# Fitting an antibody to the surface of Alba

The surface this antibody covers runs from a loop and strand near the target's N-terminus, along a helix with exposed hydrophobic side chains, to the edge of a second helix. The target is Alba, an archaeal DNA/RNA-binding protein, and the binder is an antibody Fv.

The target sequence is: MSAQPSSIYIGKKPLLNYVLAAMINFNSGVDTVILKARGNMIGKAVDVARMVIERMLNTVKIEDIKIDSEFIEQEGGGKRRVSTIEITLKHELA

The starting design is: VH: QVQLQESGPGLVKPSETLSLTCTVSGGSLSNALWSWVRQPPGKGLEWIGYINYFGRTAYNPSLKSRLTISVDMSKSQFSLTLSSATAADTAVYYCARIDLSGATPFFDYWGQGTLVTVSS VL: DIVMTQSPLSLPVTPGEPASISCRSSQSLVVMFGLNLLAWYLQKPGQSPQLLIYLVSNRASGVPDRFSGSGSGTDFTLKISRVEAEDVGVYYCMQASQGPYTFGQGTRLEIK

A model of the two together, with the target as the first chain:
């Protein structure tokens, strides 16, 4: 019954929705939130991380950043490689 | 898609414990707050509380002294008990989800609701 | 507890005409970055509530664009630009800014 990290997939909804989701996760007692994004959403994921840290008065820290790539399907068929990011945020509860 | 279904006895005697279970299908219990909301017949909605997948809870203070919400990850279920039931606890009980991964942090899926009557 | 007060409580509407429902909170619903944690739900006859609008003005998936929400702080409004028969039911506002989460008393929309 150990806690599992919560993942938030950054998409096209307003930036502040993702900030709110991360903060609700931490307030519910989750100590680790992973922000996941790809392609043109990577900058947005960085913005979410920075704003969560600022709003949580630095009680949340970036524990890890993983950068990789994956293939996604394009309209009309075919695949292309896009960059990915996983930003691991850790709440310093103890 | 995610579906929620309440189950439990529809009739509870006064002073006994009201007990309900919500079964979640079509999705994981993680990244959400699993919630109970009730509605007395002909009246409005009252939030009862929620639980996350590792057991952390928040309760309505008006019910907190009688209330327990629990989760069983292996059965994809979460449960409600409300001890010392009275007629004021007669209501339709809904389970509902707050999704924390999709950035819609309000109740997005609801069960069909189950009526619980507290009566002799 | 934050008290949510809706008006009107009963709203008969002729099909095709607009409708407007007011929701007022006893305290500001503003949290971080100017967000107001206010949602609107519709409970159609015999059904569970369904999310219509979240964070004041964002339509939930599948909600027609005739529904719109506005407001800030303590005063919020739900508008339906052209009421249809399927819009019949009870509308609730809800705040999530401060526990316990609380709902308005409901506005019953009926076709006259």
């Amino acid at each position: 019954m150990s806690a599992q990290p919560s993942s938030i997939y950054i998409g096209k909804k307003p930036l502040l929705n993702y900030v709110l989701a991360a903060m609700i996760n931490f307030n519910s007692g989750v100590d680790t939130v992973i922000l996941k994004a790809r392609g043109n959403m990577i900058g947005k994921a960085v913005d979410v991380a920075r704003m969560v840290i600022e709003r949580m008065l630095n009680t949340v820290k970036i524990e890890d950043i993983k950068i990789d790539s994956e293939f996604i399907e394009q309209e009309g068929g075919g695949k292309r490689r896009v960059s990915t990011i996983e930003i691991t945020l850790k709440h310093e509860l103890a | 898609q995610v579906q929620l279904q309440e189950s439990g006895p529809g009739l509870v005697k006064p002073s006994e414990t009201l007990s309900l279970t919500c079964t979640v299908s079509g999705g994981s219990l993680s990244n959400a707050l699993w919630s109970w909301v009730r509605q007395p017949p002909g009246k409005g909605l009252e939030w009862i509380g929620y639980i996350n997948y590792f057991g952390r809870t928040a309760y309505n203070p008006s019910l907190k002294s009688r209330l327990t919400i629990s989760v069983d990850m292996s059965k994809s279920q979460f449960s409600l008990t409300l001890s010392s039931a009275t007629a004021a606890d007669t209501a339709v009980y809904y389970c509902a989800r707050i999704d924390l991964s999709g950035a819609t942090p309000f109740f997005d899926y609801w069960g069909q609701g189950t009526l619980v009557t507290v009566s002799s | 507890d934050i008290v949510m007060t809706q008006s009107p409580l009963s709203l008969p509407v002729t099909p095709g005409e607009p409708a407007s429902i007011s929701c007022r909170s006893s305290q500001s619903l503003v949290v971080m970055f100017g967000l107001n944690l206010l949602a609107w739900y519709l409970q159609k006859p015999g059904q569970s509530p369904q999310l219509l609008i979240y964070l004041v003005s964002n339509r939930a998936s599948g909600v027609p664009d005739r529904f719109s929400g506005s407001g800030s702080g303590t005063d919020f409004t739900l508008k339906i630009s052209r009421v249809e028969a399927e819009d019949v039911g009870v509308y609730y506002c809800m705040q999530a800014s401060q526990g316990p989460y609380t709902f308005g008393q409901g506005t019953r929309l009926e076709i006259k």

Binder residues carry HC for the heavy chain or LC for the light chain, and residues without either belong to Alba. Numbering is sequential along each chain, with no antibody scheme applied. Every effect on binding described here, like every structure, is computed rather than measured.

At the start, CDR-H1 and CDR-H2 cover Alba's A3 to S7 and S28 to V30. CDR-H3 lies along the stretch from K13 to N25, while the light chain covers L16, V19, L20, M23, M51 and R55. Each mutant is built on the running best and compared with it.

1. What does HC S101Y do to binding? It reduces predicted binding. The original CDR-H3 serine only grazes the target strand at S7, I8 and Y9, and with tyrosine there, the complex cannot be modelled reliably. A large ring may be hard to fit so close to the strand. The starting design remains the running best.

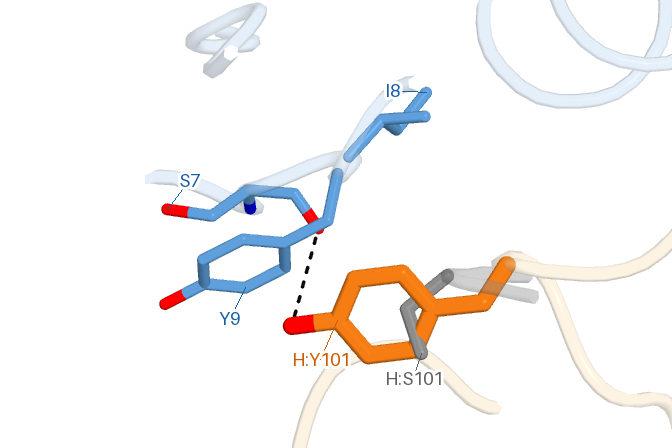
HC S101Y beside target S7, I8 and Y9, with the old side chain in gray, the new one in orange and the target residues in blue. Throughout, dashed lines are the polar contacts of just the one model drawn; the text follows the consensus of the predictions, so the two can differ.

2. Will HC N31Y/Y53F/R56K with LC Y54S let the binder engage Alba more strongly? No, the prediction is much weaker binding. Beforehand, HC N31 hydrogen-bonds to S6 and the backbone of S7, and HC Y53 to the backbone of Q4. HC R56 rests against G29, and LC Y54 brushes K13 and N17. The mutant has no dependable placement. Losing polar groups along Alba's N-terminal stretch is a plausible cost, but no single substitution can be blamed, and none is kept.

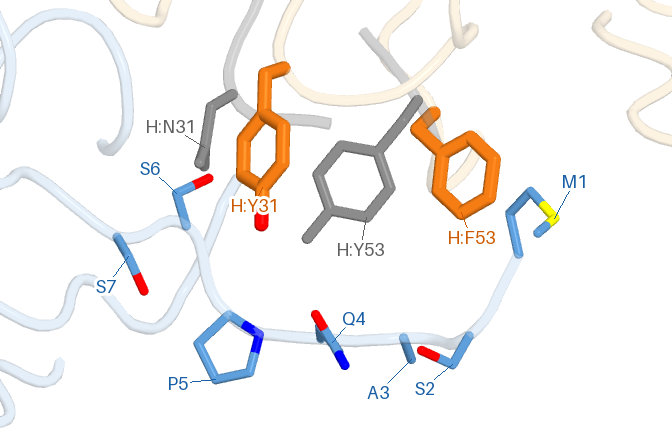
HC N31Y/Y53F with the target stretch from M1 to S7.

3. In what direction, if any, does HC A103G move binding? Upward, according to the prediction. The alanine sits against K13, N17 and Y18, whereas the glycine makes a backbone hydrogen bond to N17. Nearby, HC S101 settles against Y9 and LC Y54 gains a hydrogen bond to N17. Glycine has no methyl group and allows more backbone shapes, which probably lets CDR-H3 fit the helix more closely. This mutant becomes the running best.

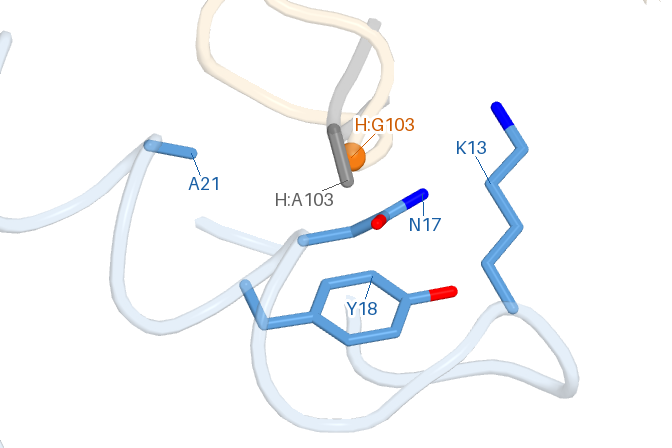
HC A103G among target K13, N17, Y18 and A21.

4. If the budget covers only mutants that improve binding, does HC L33Y qualify? It doesn't; predicted binding falls sharply. The CDR-H1 leucine makes only glancing contact with I24 and S28, and the tyrosine version yields no trustworthy structure of the complex. Light contact need not mean spare room, and a longer, rigid side chain may crowd this spot. The leucine stays.

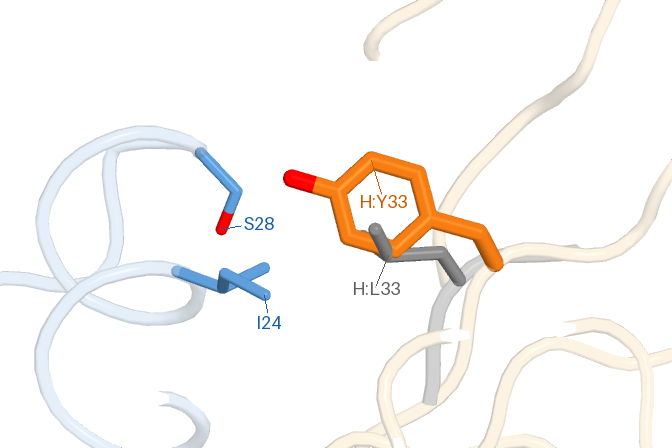
HC L33Y next to target I24 and S28.

5. What is the binding consequence of HC Y53F alone? Computed binding is reduced. The CDR-H2 tyrosine lies against Q4 and hydrogen-bonds to its backbone. Phenylalanine keeps the ring but lacks the hydroxyl, which suggests that this bond helps in the current arrangement, although the mutant's own contacts are too uncertain to confirm it. The running best is unchanged.

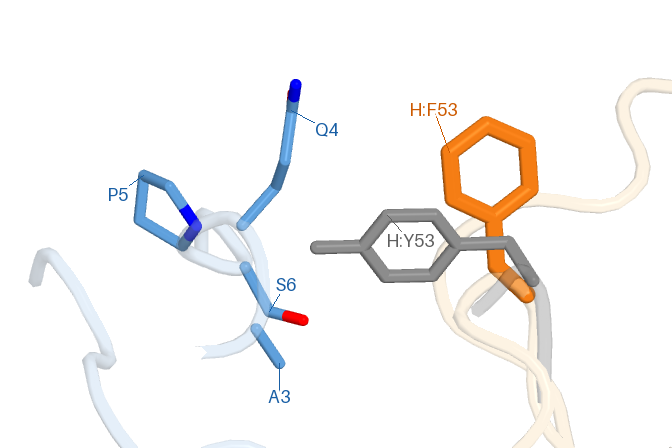
HC Y53F beside target A3, Q4, P5 and S6.

6. Will HC N31T/Y53F/L100F/T104A give a firmer hold on the target? No, the modelled hold is far weaker. All of these positions make hydrogen bonds in the running best: HC N31 to the S7 backbone, HC Y53 to the Q4 backbone, HC T104 to K13, and HC L100, which also leans on I24, through its own backbone to N25. No clear binding arrangement emerges afterward. HC Y53F is unfavorable alone, but the share of the others is unknown. The set is dropped.

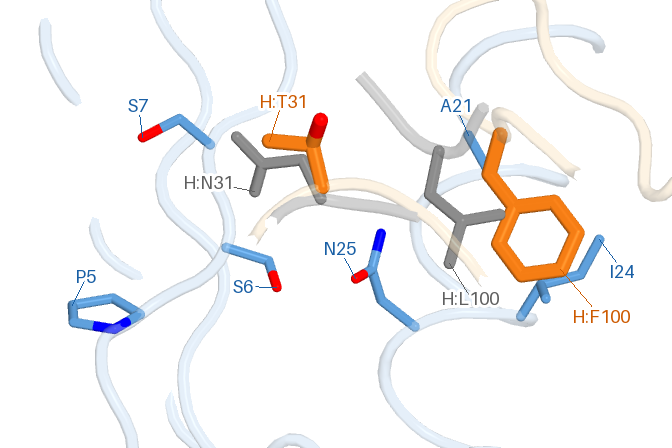
HC N31T/L100F laid onto the earlier design's pose, with target P5, S6, S7, A21, I24 and N25.

7. Which way, if at all, does HC N52S/Y53R/G103D/F106S shift binding? Steeply downward in the prediction. Before the change, HC N52 and HC Y53 bond to the backbones of S28 and Q4, respectively, and the HC G103 backbone bonds to N17. HC F106 has no lasting target contact. The mutant cannot be placed with confidence. Since removing a methyl at HC position 103 helps, aspartate may crowd that site, though this mutant does not isolate the effect. Nothing carries forward.

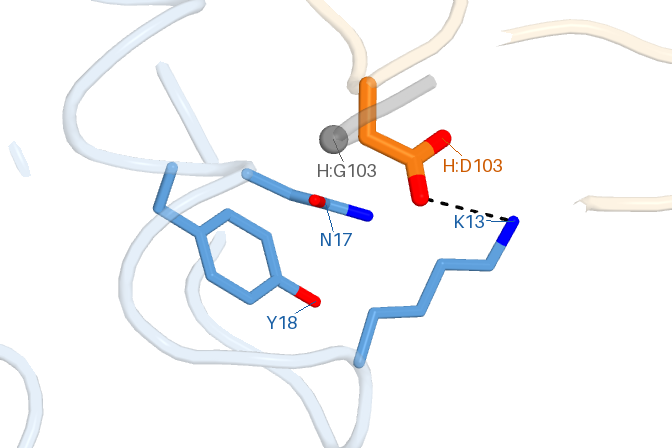
HC G103D with target K13, N17 and Y18.

8. Does HC S101H with LC F33V/L37A/L55M earn a place on a shortlist of stronger binders? It doesn't; expected binding goes down. In the running best, HC S101 pairs backbone to backbone with Y9. LC F33 spreads over L16, V19, M51 and R55, while LC L37 and LC L55 touch L20. The new contacts are uncertain, but valine and alanine would offer this hydrophobic patch less surface, and histidine puts a ring by the strand, as tyrosine does in mutant 1. The running best stands.

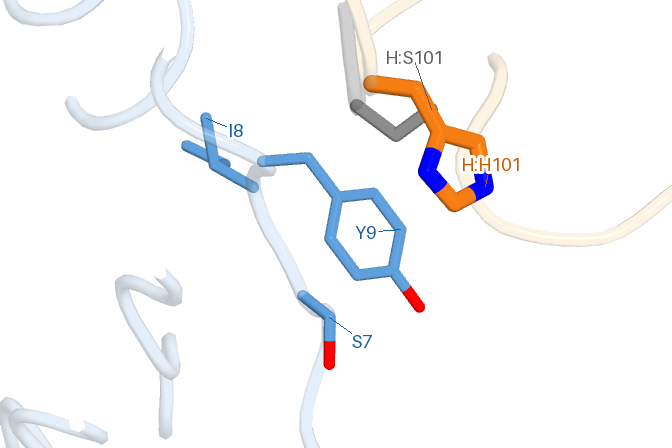
HC S101H alongside target S7, I8 and Y9.

9. How does HC L33F/G103F with LC F33Y/N58S affect binding? Predicted binding is greatly reduced. The substitutions put rings where HC L33 skims I24 and S28 and where HC G103 bonds to N17. They also add a hydroxyl to LC F33, at the largely nonpolar patch around L16 and M51, and shorten LC N58 near P14 and N17. Crowding by the heavy chain would fit the earlier results, but there is no reliable structure to check. None is retained.

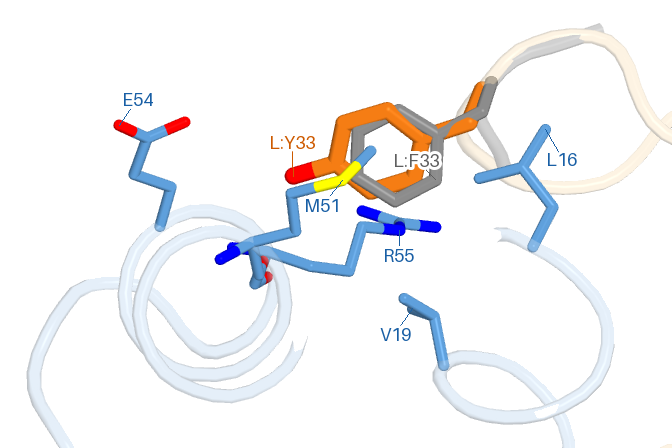
LC F33Y laid onto the earlier design's pose, with target L16, V19, M51, E54 and R55.

10. Will HC L100W/G102A with LC M32Y/N58V engage Alba more strongly? No, far less strongly, as computed. Going in, HC L100 sits on I24 and N25, and the HC G102 backbone bonds to K13. LC M32 covers V19, L20, M23 and R55, and LC N58 scarcely reaches P14 and N17. The mutant's position on Alba is unresolved. Extra bulk in the close-fitting CDR-H3 is one possible cause, which cannot be separated from the light-chain changes. The set is discarded.

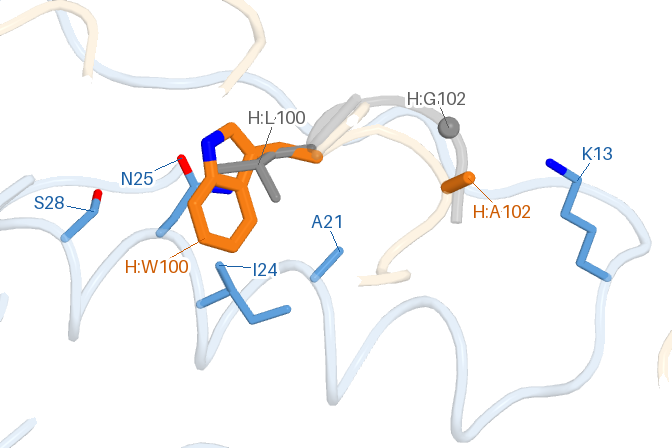
HC L100W/G102A laid onto the earlier design's pose, with target K13, A21, I24, N25 and S28.

11. Where, if anywhere, does LC M32F take binding? Upward, by a large predicted margin. The CDR-L1 phenylalanine keeps the methionine's contacts with L20, M23 and R55, though not V19. Elsewhere, HC P105 gains contact with A21 and HC G102 loses its bond to K13. These changes alone do not explain so large a gain. A flat, rigid ring may cover the hydrophobic helix face better than methionine while giving up less freedom of motion. LC M32F joins HC A103G in the running best.

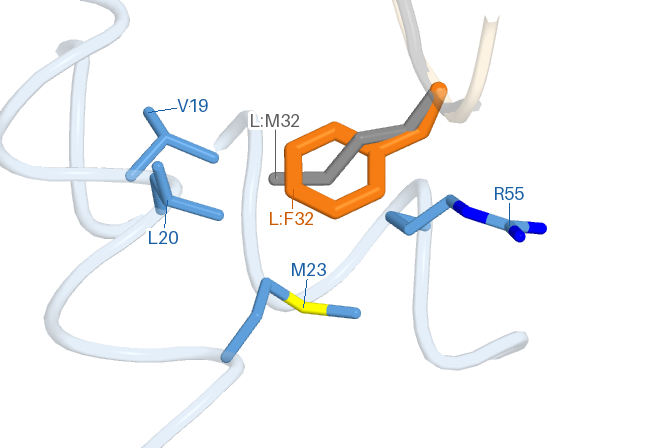
LC M32F with target V19, L20, M23 and R55.

12. With room only for improvements, does LC N58E make the cut? It does; modelled binding goes up. Where the CDR-L2 asparagine hardly meets the target, glutamate lies against P14 and hydrogen-bonds to N17. Its extra methylene probably supplies the reach, and its carboxylate is a good acceptor for the N17 amide. HC F54 also picks up G29, and LC F32 picks up V19. The substitution is carried forward.

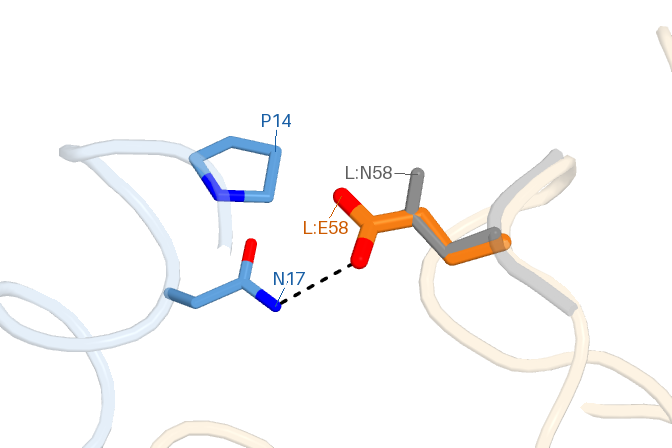
LC N58E beside target P14 and N17.

13. What happens to binding with HC F54I? It is essentially unaltered in the prediction. The CDR-H2 phenylalanine touches A3, G29 and V30, and isoleucine keeps only V30. Meanwhile, HC N31 gains a hydrogen bond to N25, HC N52 gains one to S28, and HC Y53 meets V30. The neighbors appear to make up for the smaller side chain. The running best keeps its phenylalanine.

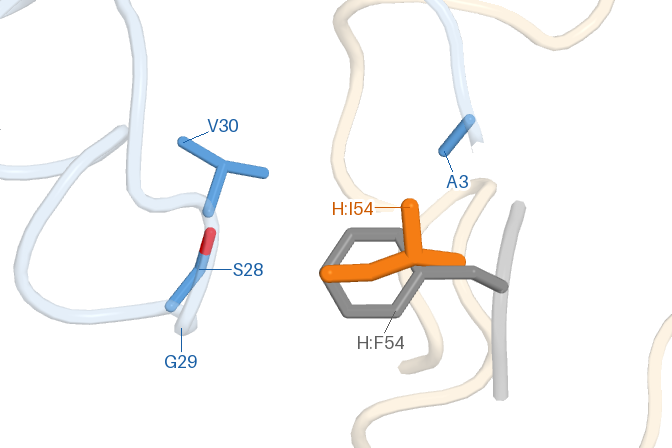
HC F54I with target A3, S28, G29 and V30.

14. Will HC N31D/F54I/A58N/P105V strengthen the binder's grip? Yes, the predicted grip is stronger. HC D31 gives up the asparagine's bonds to S6 and S7 and only brushes S7. HC I54 again keeps just V30, HC position 58 has no steady contact before or after, and HC V105 covers L20, A21 and I24 as proline does. HC S30 now bonds to S6 and the Q4 backbone, and HC N52 adds a bond to S28, while HC Y53 leaves Q4 and HC L100 loses its bond to N25. The gain may come from this rearrangement or from valine's fit on the helix, but no substitution can claim it alone. The whole set enters the running best.

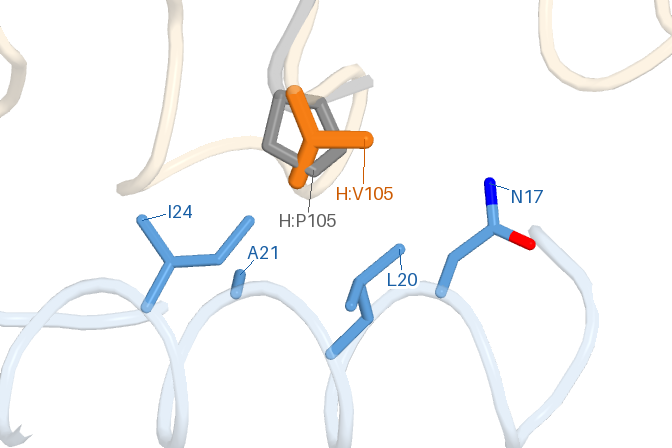
HC P105V with target N17, L20, A21 and I24.

15. In what direction, if any, does HC Y53R/G102R with LC F33Q/E58D move binding? Downward, as modelled. HC R53 trades packing against A3 and V30 for hydrogen bonds to S6 and the Q4 and P5 backbones. HC R102 touches Y9 and keeps the backbone bond to K13, which the running best has regained. HC D31 bonds to S6 and S7, while HC S30 loses its bonds and HC M73 leaves A3. On the other chain, LC Q33 abandons L16 and M51 and only skims R55, and the shorter LC D58 loses P14 and N17. The light-chain losses plausibly outweigh the new polar contacts, which must compete with water. The mutant is not kept.

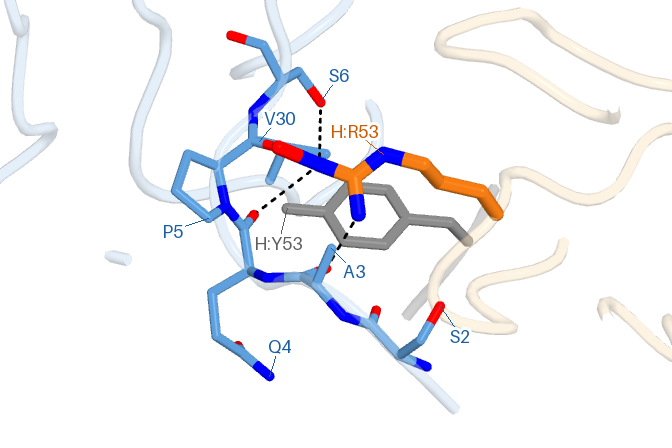
HC Y53R with target S2 to S6 and V30.

16. On a budget reserved for better binders, does LC Y54V qualify? It doesn't; predicted binding is flat. In the running best, this framework tyrosine makes only faint contact with K13 and N17, and valine remains faintly in touch with N17. The ring seems to contribute little in this setting, and the running best stays as it is.

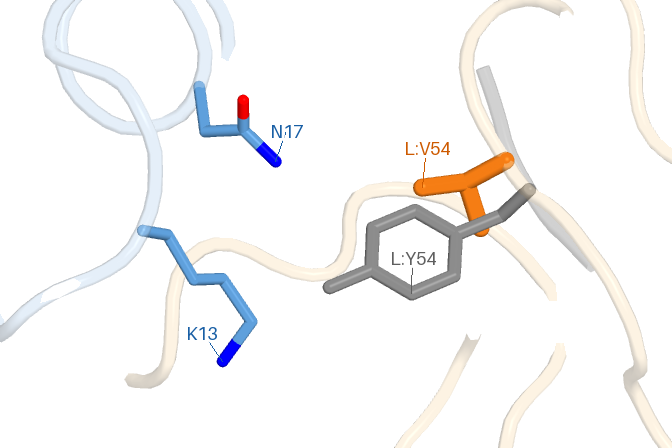
LC Y54V near target K13 and N17.

The best design overall is mutant 14, which carries HC N31D/F54I/A58N/A103G/P105V and LC M32F/N58E. It is predicted to bind far better than the starting design, and its interface is modelled with confidence.

Its sequence is: VH: QVQLQESGPGLVKPSETLSLTCTVSGGSLSDALWSWVRQPPGKGLEWIGYINYIGRTNYNPSLKSRLTISVDMSKSQFSLTLSSATAADTAVYYCARIDLSGGTVFFDYWGQGTLVTVSS VL: DIVMTQSPLSLPVTPGEPASISCRSSQSLVVFFGLNLLAWYLQKPGQSPQLLIYLVSERASGVPDRFSGSGSGTDFTLKISRVEAEDVGVYYCMQASQGPYTFGQGTRLEIK

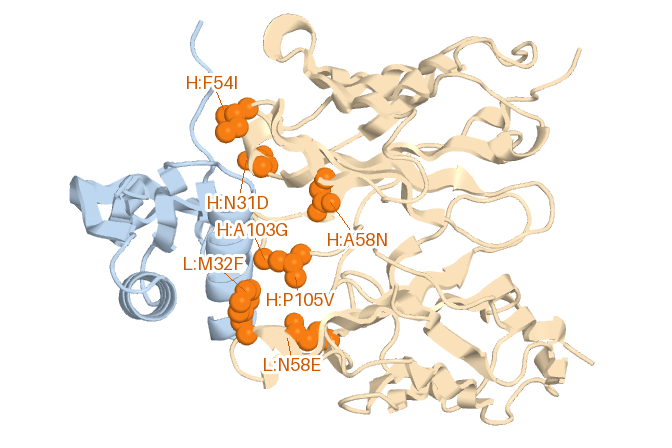
The whole final complex, with Alba in pale blue, the binder in pale orange and the side chains that differ from the start as orange spheres.

On Alba's helices, the predictions favor broad hydrophobic cover. LC F32 lies on L20 and M23 and gives the largest predicted gain from a single substitution. LC F33 covers L16, M51 and R55, supported by LC L35 on L16 and LC L37 on L20. The aliphatic HC L100 and HC V105 extend that cover over A21 and I24.

Around Y9, K13 and N17, they favor small residues that bring the binder's backbone within bonding distance: HC S101, HC G102 and HC G103. At LC position 58, they favor an acceptor long enough to reach N17, as glutamate is. Alba's loops allow more than one arrangement, with the polar HC S30 and HC N52 bonding to Q4, S6 and S28 in the best design, and either phenylalanine or isoleucine at HC position 54 meeting V30.

The predictions argue against rings at HC positions 33 and 101, any side chain at HC position 103, and removing the HC Y53 hydroxyl while that residue bonds to Q4. Less directly, since the evidence comes from combined substitutions, they also discourage shrinking the hydrophobic CDR-L1 side chains or making them polar, even when new hydrogen bonds form elsewhere.